The starting design was a 73-residue minibinder of three helices, modelled against the bacterial glutathione-dependent formaldehyde-activating protein GFA, or possibly one domain of it.

Target sequence: MAFKTYQGGCHCGAVRFAVRVDRHEVVDCNCSICQKKGFLHLIVPPEQFELIQGADALSTYTFNTGIAKHHFCSTCGIHPFYRPRSHPDQYDVNARCLDNDAVQQFAIKPFDGKNWEQNLDSIR

Starting binder sequence: GIRESFRRLRRMVERYVTYPEERRQMLRELRRFEREVLELEERDPEAAEEYLEQIIEEYKHDIFEAALAAAQQ

Co-folded model of the target and the binder:
């Protein structure tokens, strides 16, 4: 199992993280919030993620009903990562926030979230 | 219909949210939202439809994340 370590963060530098990756695949969901964030989903277990700095620079956005929580840098507005509420032991990292355009080393798998009931089993 | 939409959301939560505590919490939320939407429909059916659409969109996102996180395991 060869792991590569990537660093990343928001635009202004207030939020910085490291992520260890052994599988270079990300998912591109076309649902409204994912498209507006530009978020390419890289989900990792907690032992593969480290927040280097900026815990106090993260703010939380809750969508309309207060259900979903999304983290963003309070200074520049970038969404670098968050924790899915269904799997709070995991980190969902925005691969576009990896340094040096490292996202180009990843295979991007599209997911049609607008027709989600038909497509969820394809994620496997 | 409203009740059918919530039935489908509950099925999807049960199918893809594998952690029992988080699944139970999401199912409790869905029961509450169903009551809220049905009560709103009596006063303002157009607002109820809009609220339902927002709930469905948010739960689609959460269920997508659940499926994605489960695939890592």
């Amino acid at each position: 199992m060869a792991f590569k370590t990537y660093q990343g963060g928001c635009h202004c530098g207030a939020v910085r993280f490291a992520v260890r990756v052994d599988r270079h695949e990300v998912v591109d969901c076309n649902c409204s919030i994912c498209q507006k964030k530009g978020f390419l989903h890289l989900i990792v277990p907690p032992e593969q993620f480290e927040l280097i700095q900026g815990a106090d620079a993260l703010s939380t956005y809750t969508f309309n009903t207060g259900i979903a929580k999304h983290h963003f840098c309070s200074t520049c507005g970038i969404h670098p990562f968050y924790r899915p509420r269904s799997h709070p032991d995991q980190y969902d990292v925005n691969a576009r926030c990896l340094d040096n355009d490292a996202v180009q080393q990843f295979a991007i798998k599209p997911f049609d979230g607008k027709n989600w009931e038909q497509n969820l089993d394809s994620i496997r | 219909g409203i009740r059918e939409s919530f039935r489908r959301l509950r099925r999807m939560v049960e199918r893809y949210v594998t952690y029992p505590e988080e699944r139970r919490q999401m199912l409790r939320e869905l029961r509450r939202f169903e009551r809220e939407v049905l009560e709103l429909e009596e006063r303002d059916p157009e607002a109820a439809e809009e609220y339902l659409e927002q709930i469905i969109e948010e739960y689609k996102h959460d269920i997508f994340e659940a499926a994605l996180a489960a695939a890592q395991q």

Everything said here about binding comes from computed structures and computed outcomes, with nothing measured.

The binder's third helix made most of the contacts. Its F64 and L68 lay on a largely hydrophobic patch around target V27 and H41, while E58 met the target loop running from F63 to I67. The first helix rested against target W116, E117, L120 and D121. The second helix and the loop before it covered target R85 to D89, with binder E29 and D62 both forming salt bridges to target R85.

Each mutant carried two edits to the binder and was compared with the reference, the best design up to that point.

## Mutant 1: Y16N and K60L

Binder Y16, in the first helix, had touched target L120 and hydrogen-bonded to D121. K60, in the third, had rested on target W116. The mutant was inferior by the score and was dropped. It had no reliable pose from which to read contacts. Asparagine may have been too short to replace tyrosine, but leucine's effect could not be separated from that.

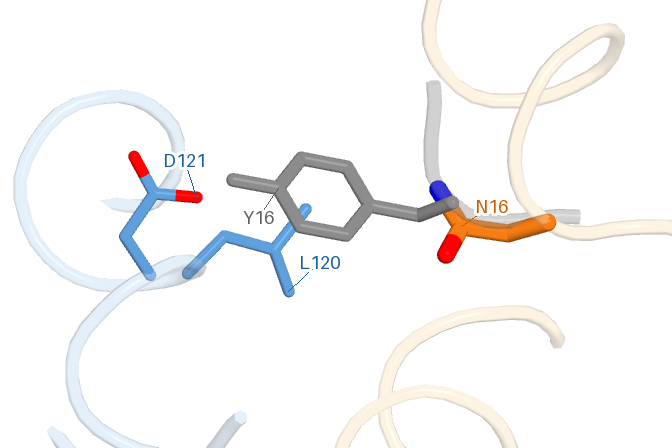
Y16N beside target L120 and D121, with the old side chain gray, the new one orange and target residues blue. Each close-up shows one of several predicted models, with close polar atoms joined by dashes; the description keeps to bonds found in a majority of the models.

## Mutant 2: M12L and E58Q

Binder M12 had lain against target W116 and E117. E58 had touched target F63, T65 and I67, with a hydrogen bond to T65. The score was essentially unchanged, and the reference stayed. L12 kept methionine's partners, as suited a swap between similar hydrophobic residues. Q58 lost the hydrogen bond and target I67, which binder E29 now touched, suggesting that this region tolerated some rearrangement.

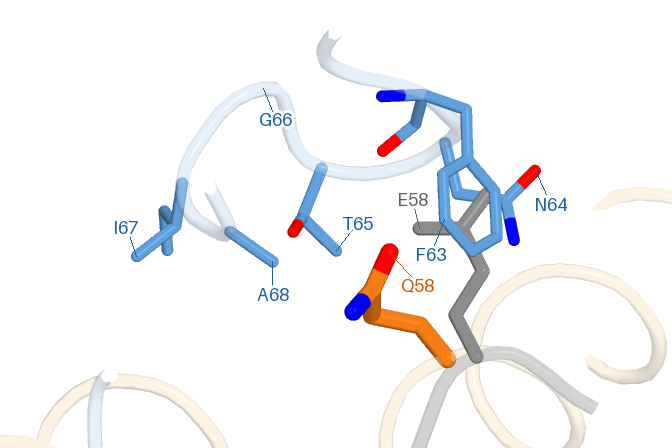
E58Q with the target loop from F63 to A68.

## Mutant 3: F33E and A71V

Binder F33, in the second helix, had covered target T65 and I67, and A71, near the binder's end, had touched target I123. By the score this pair was inferior, and neither edit was kept. Its placement was uncertain. A carboxylate would be a poor substitute for a ring against isoleucine, and valine favors helices less than alanine does, so either could have hurt.

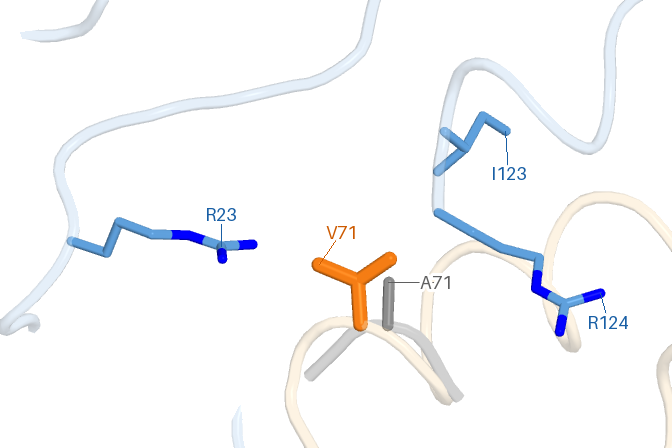
A71V near target R23, I123 and R124.

## Mutant 4: E29M and D62E

Binder E29 and D62 had approached target R85 from different helices, each making a salt bridge. The mutant proved inferior by the score and was set aside. No dependable complex emerged. Methionine removed one charge and glutamate lengthened the other side chain, so the pair may have disturbed both bridges at once.

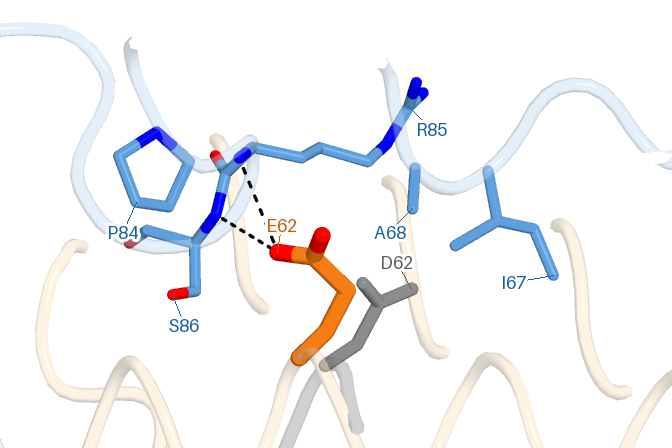
D62E near target I67, A68 and R85.

## Mutant 5: E22D and H61R

Binder E22 had rested on target S86 and P88. H61 had sat against target I33 and H70 and hydrogen-bonded to Y82. The result was inferior by the score, leaving the reference in place. The model could not position it confidently. A long, charged arginine may have fitted poorly where the compact ring had been, although the shorter acid at 22 could also have contributed.

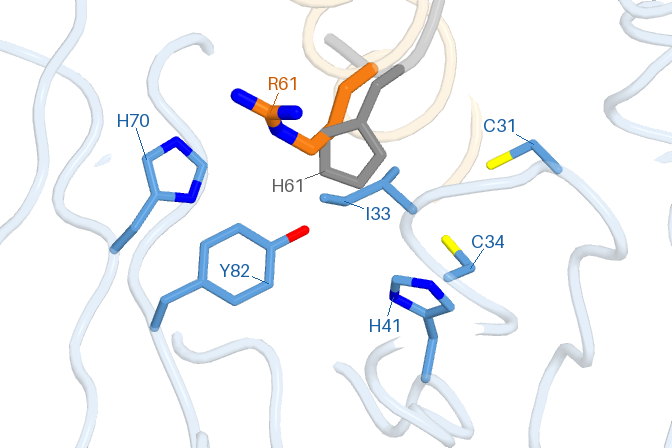
H61R among target I33, H41, H70 and Y82.

## Mutant 6: R8K and D62N

Binder R8, in the first helix, had formed a salt bridge with target E117, and D62 one with target R85. The score placed this mutant level with the reference, which was retained. K8 preserved its bridge, while N62 only grazed target A68, R85 and S86. The charge at 62 therefore seemed dispensable here, perhaps because binder E29 still paired with the arginine and E65 gained a hydrogen bond to its backbone.

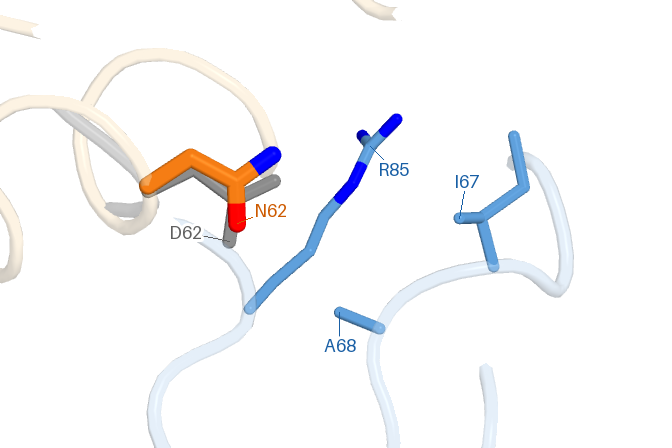
D62N beside target I67, A68 and R85.

## Mutant 7: E29M and A71V

Two earlier edits were now combined, replacing binder E29, a partner of target R85, and A71, a neighbor of target I123. The combination was inferior by the score and was discarded. It yielded no trustworthy pose. Both edits had now appeared in two inferior mutants, which cast suspicion on each without isolating either.

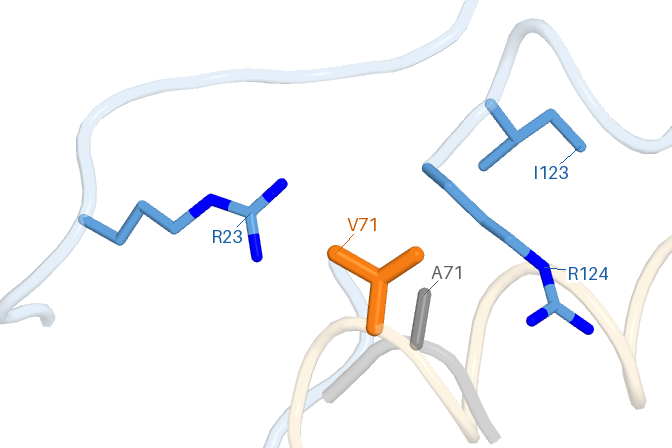
A71V alongside target R23, I123 and R124.

## Mutant 8: Y51F and Y59F

These edits removed two hydroxyls from the third helix. Binder Y51 had touched target T65, while Y59 had touched target I67 and hydrogen-bonded to R85. The score hardly moved, so the reference stood. F51 only brushed target T65, and F59 stayed on I67 without the hydrogen bond. Neither hydroxyl appeared essential, though new contacts from binder A67 and A71 to target I123 and R124 may have compensated.

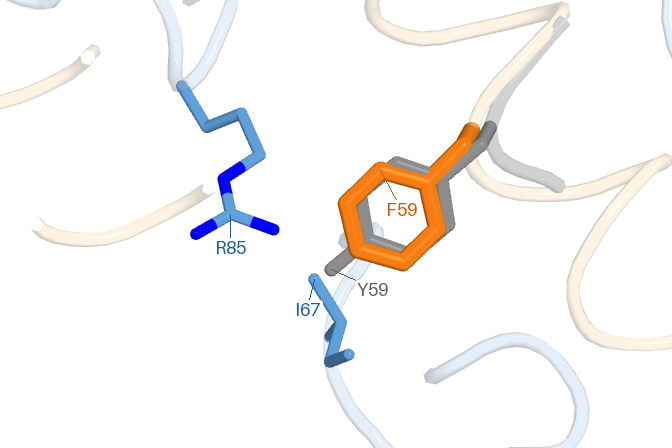
Y59F with target I67 and R85.

## Mutant 9: Y19S and K60L

Binder Y19, in the loop after the first helix, had lain on target H87 and D89 and hydrogen-bonded to the latter. K60 had touched target W116. This mutant was inferior by the score and went no further. Its binding arrangement was unresolved. Serine kept a hydroxyl but lacked tyrosine's reach and flat surface, a plausible cost, although K60L was again a possible cause.

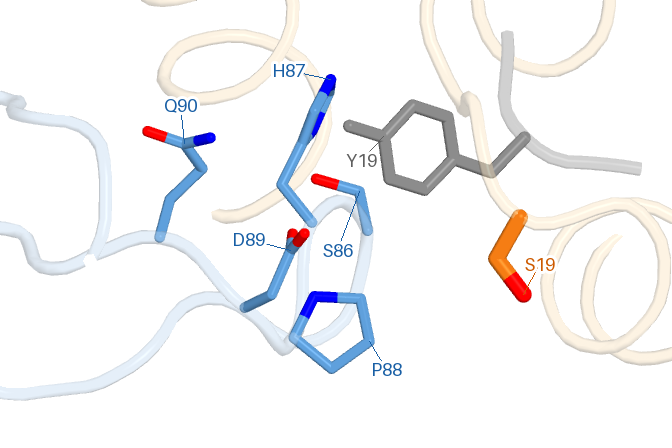
Y19S beside the target stretch from S86 to Q90.

## Mutant 10: E57D and A71Q

Binder E57 had made only glancing contact with target S32 and F63, and A71 had touched target I123. The score showed no real difference, and the edits were not adopted. D57 remained marginal. Q71 hydrogen-bonded to the backbone of target I123 and touched both I123 and R124. Position 71 evidently had room for a larger residue, so any penalty from valine there more likely reflected its branching than its size.

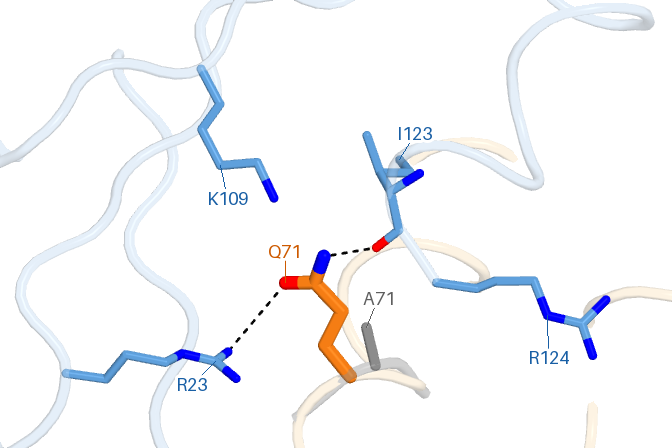
Position 71 after A71Q, with target R23, K109, I123 and R124.

## Mutant 11: E65D and A66F

Binder E65 had touched target Y82 and P84 and hydrogen-bonded to Y82, while lying near the like charge of target D92. A66 had just reached target S86 and H87. By the score the mutant was inferior, and it was rejected. No convincing pose was found. Aspartate retained the negative charge on a shorter arm, and phenylalanine added bulk that may have crowded the interface.

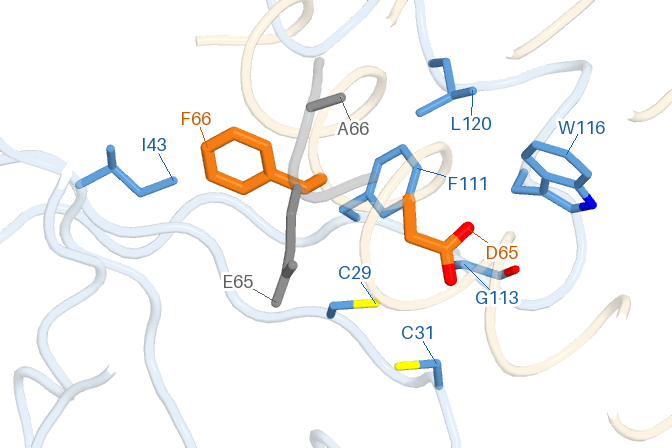
E65D and A66F laid onto the reference's pose, with target residues including I43, F111, W116 and L120.

## Mutant 12: E22Y and E65Q

Binder E22 had contacted target S86 and P88, and E65 had bonded to target Y82 close to the acidic D92. The mutant scored about the same as the reference and did not replace it. Y22 kept both partners. Q65 hydrogen-bonded to target D92 as well as Y82, turning a likely repulsion into a compatible pairing. Binder Y51 and E58 lost contacts with target T65 and I67, respectively, which may have offset any benefit.

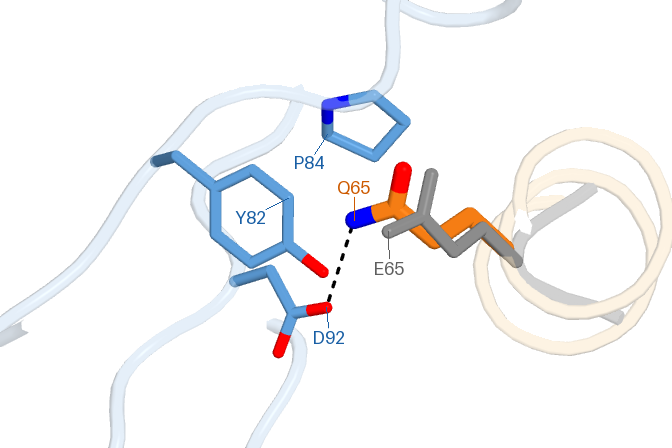
E65Q with target Y82, P84 and D92.

## Mutant 13: I55Q and F64W

Binder I55 had scarcely reached target T65, whereas F64 had nestled among target V27, C29, H41, F111 and I123. The pair was inferior by the score and was abandoned. The predicted placement was unreliable. Tryptophan may have overfilled the pocket, though a polar residue at 55 could also have weakened the binder's own helix packing.

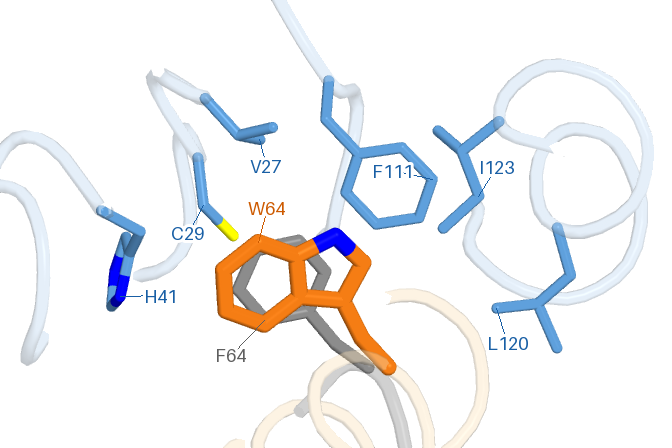
F64W among target V27, C29, H41, F111, L120 and I123.

## Mutant 14: R8E and E65V

Binder R8 had paired with target E117. E65 had touched target Y82 and P84, hydrogen-bonding to Y82 near D92. This mutant was superior by the score and became the reference. E8 now faced a like charge on target E117, and V65 touched only P84. Replacing an acid near target D92 with a small hydrophobic group may have helped, but glutamine had also removed that charge without a net gain. The contacts did not fully explain the result.

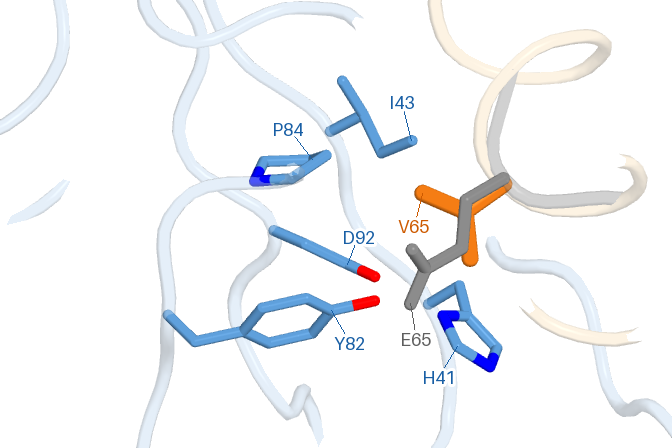
E65V with target H41, I43, Y82, P84 and D92.

## Mutant 15: M12F and M26F

Binder M12 had rested on target W116 and E117, and M26, in the second helix, on target R85. The score rated the mutant superior, and both edits were carried forward. F12 extended its coverage to target L120, and F26 added S86. Binder T18 and E58 also gained hydrogen bonds to target H87 and the A68 backbone, respectively. Broad, rigid rings plausibly covered these surfaces better than methionine, or than the earlier leucine at 12, although their separate contributions were unknown.

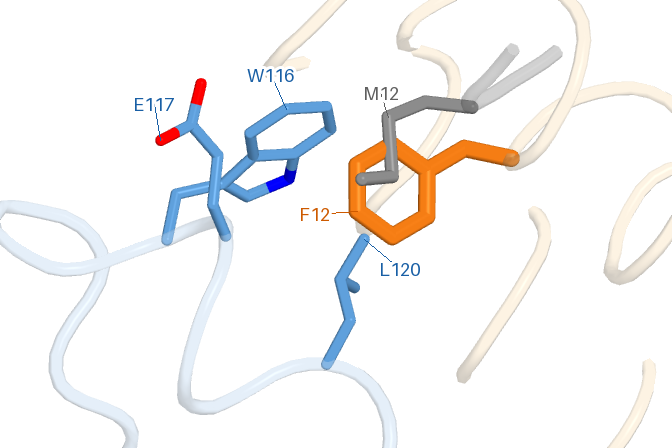
M12F against target W116, E117 and L120.

## Mutant 16: Q54K and K60V

Binder Q54, in the third helix, had touched target N64. K60 had lain on target W116, with a backbone hydrogen bond to it. Superior by the score, this mutant became the next reference. K54 added a backbone hydrogen bond to target N64, while V60 kept only the packing against W116. The first helix's contacts shifted, with binder R11 and F12 reaching target D121 as Y16 left it. Compact valine may have suited this spot better than lysine or leucine, but none of those comparisons was isolated.

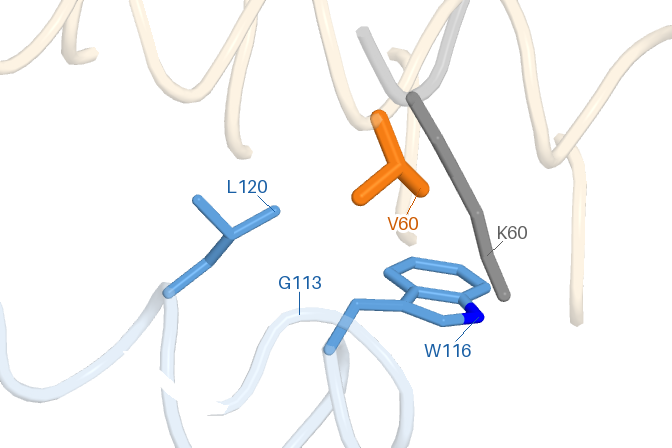
K60V beside target G113, W116 and L120.

## Mutant 17: Y16F and Y19E

In this reference, binder Y16 had hydrogen-bonded to the backbone of target L120 and I123. Y19 had covered target H87, P88 and D89 and hydrogen-bonded to D89. The mutant was inferior by the score, and the reference was kept. F16 touched the same two residues without bonding to them, and E19 only skimmed target S86 and H87. The lost hydrogen bonds and ring contact probably mattered, consistent with the earlier mutants that replaced these tyrosines.

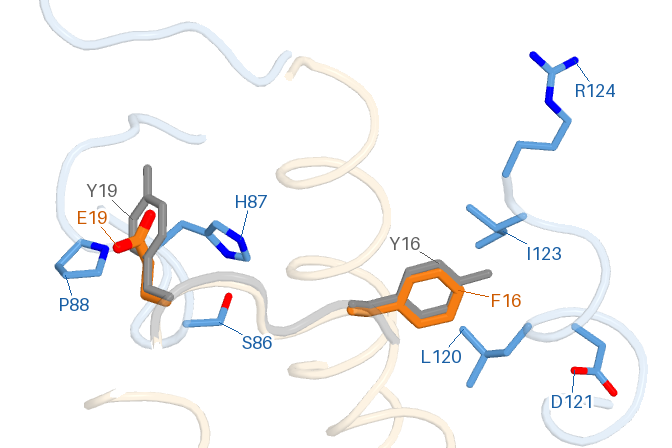
Y16F and Y19E with target S86, H87, P88, L120, D121, I123 and R124.

## The resulting design

The best design overall was mutant 16, carrying R8E, M12F, M26F, Q54K, K60V and E65V. It was far superior to the start by the score, and its interface was predicted with confidence.

Final binder sequence: GIRESFRELRRFVERYVTYPEERRQFLRELRRFEREVLELEERDPEAAEEYLEKIIEEYVHDIFVAALAAAQQ

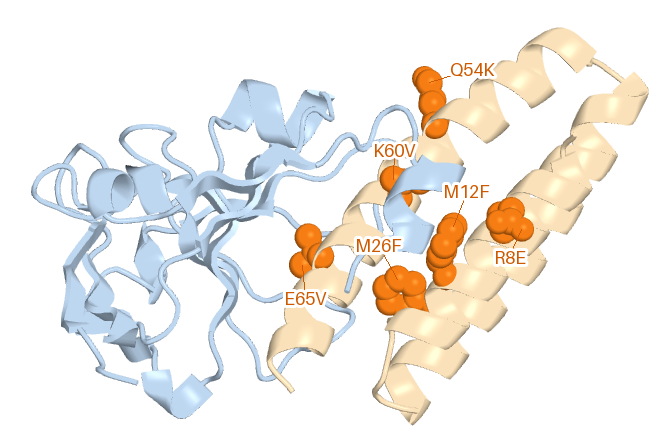
The whole final complex, with the target pale blue, the binder pale orange and the side chains that differ from the start as orange spheres.

The predictions favored a hydrophobic center, with binder F64 and L68 on the patch formed by target V27, C29, H41, I43 and F111. Around it, they favored F12 and a compact V60 on target W116, F26 against target R85 and S86, and a small, uncharged V65 on target P84. Binder F33 on target T65 and I67, and H61 on target I33, completed this packing.

For polar contacts, the favored design kept tyrosines at 16 and 19, whose hydroxyls could reach the target's L120 and I123 backbone and D89. It placed binder arginines 11 and 15 by target D121, acids at 29 and 62 by target R85, and E58 along the target's T65 to A68 loop. The charge at 62 and the hydrogen bond from 58 to target T65 had seemed negotiable, and binder positions 8, 22, 51, 57 and 59 tolerated some substitution.

The predictions argued against replacing either tyrosine at 16 or 19, removing the acid at 29, adding bulk at 61, 64 or 66, or placing a charge at 33. Leucine at 60 and valine at 71 were also suspect. Because every edit came in a pair, these preferences remained inferences about predicted binding.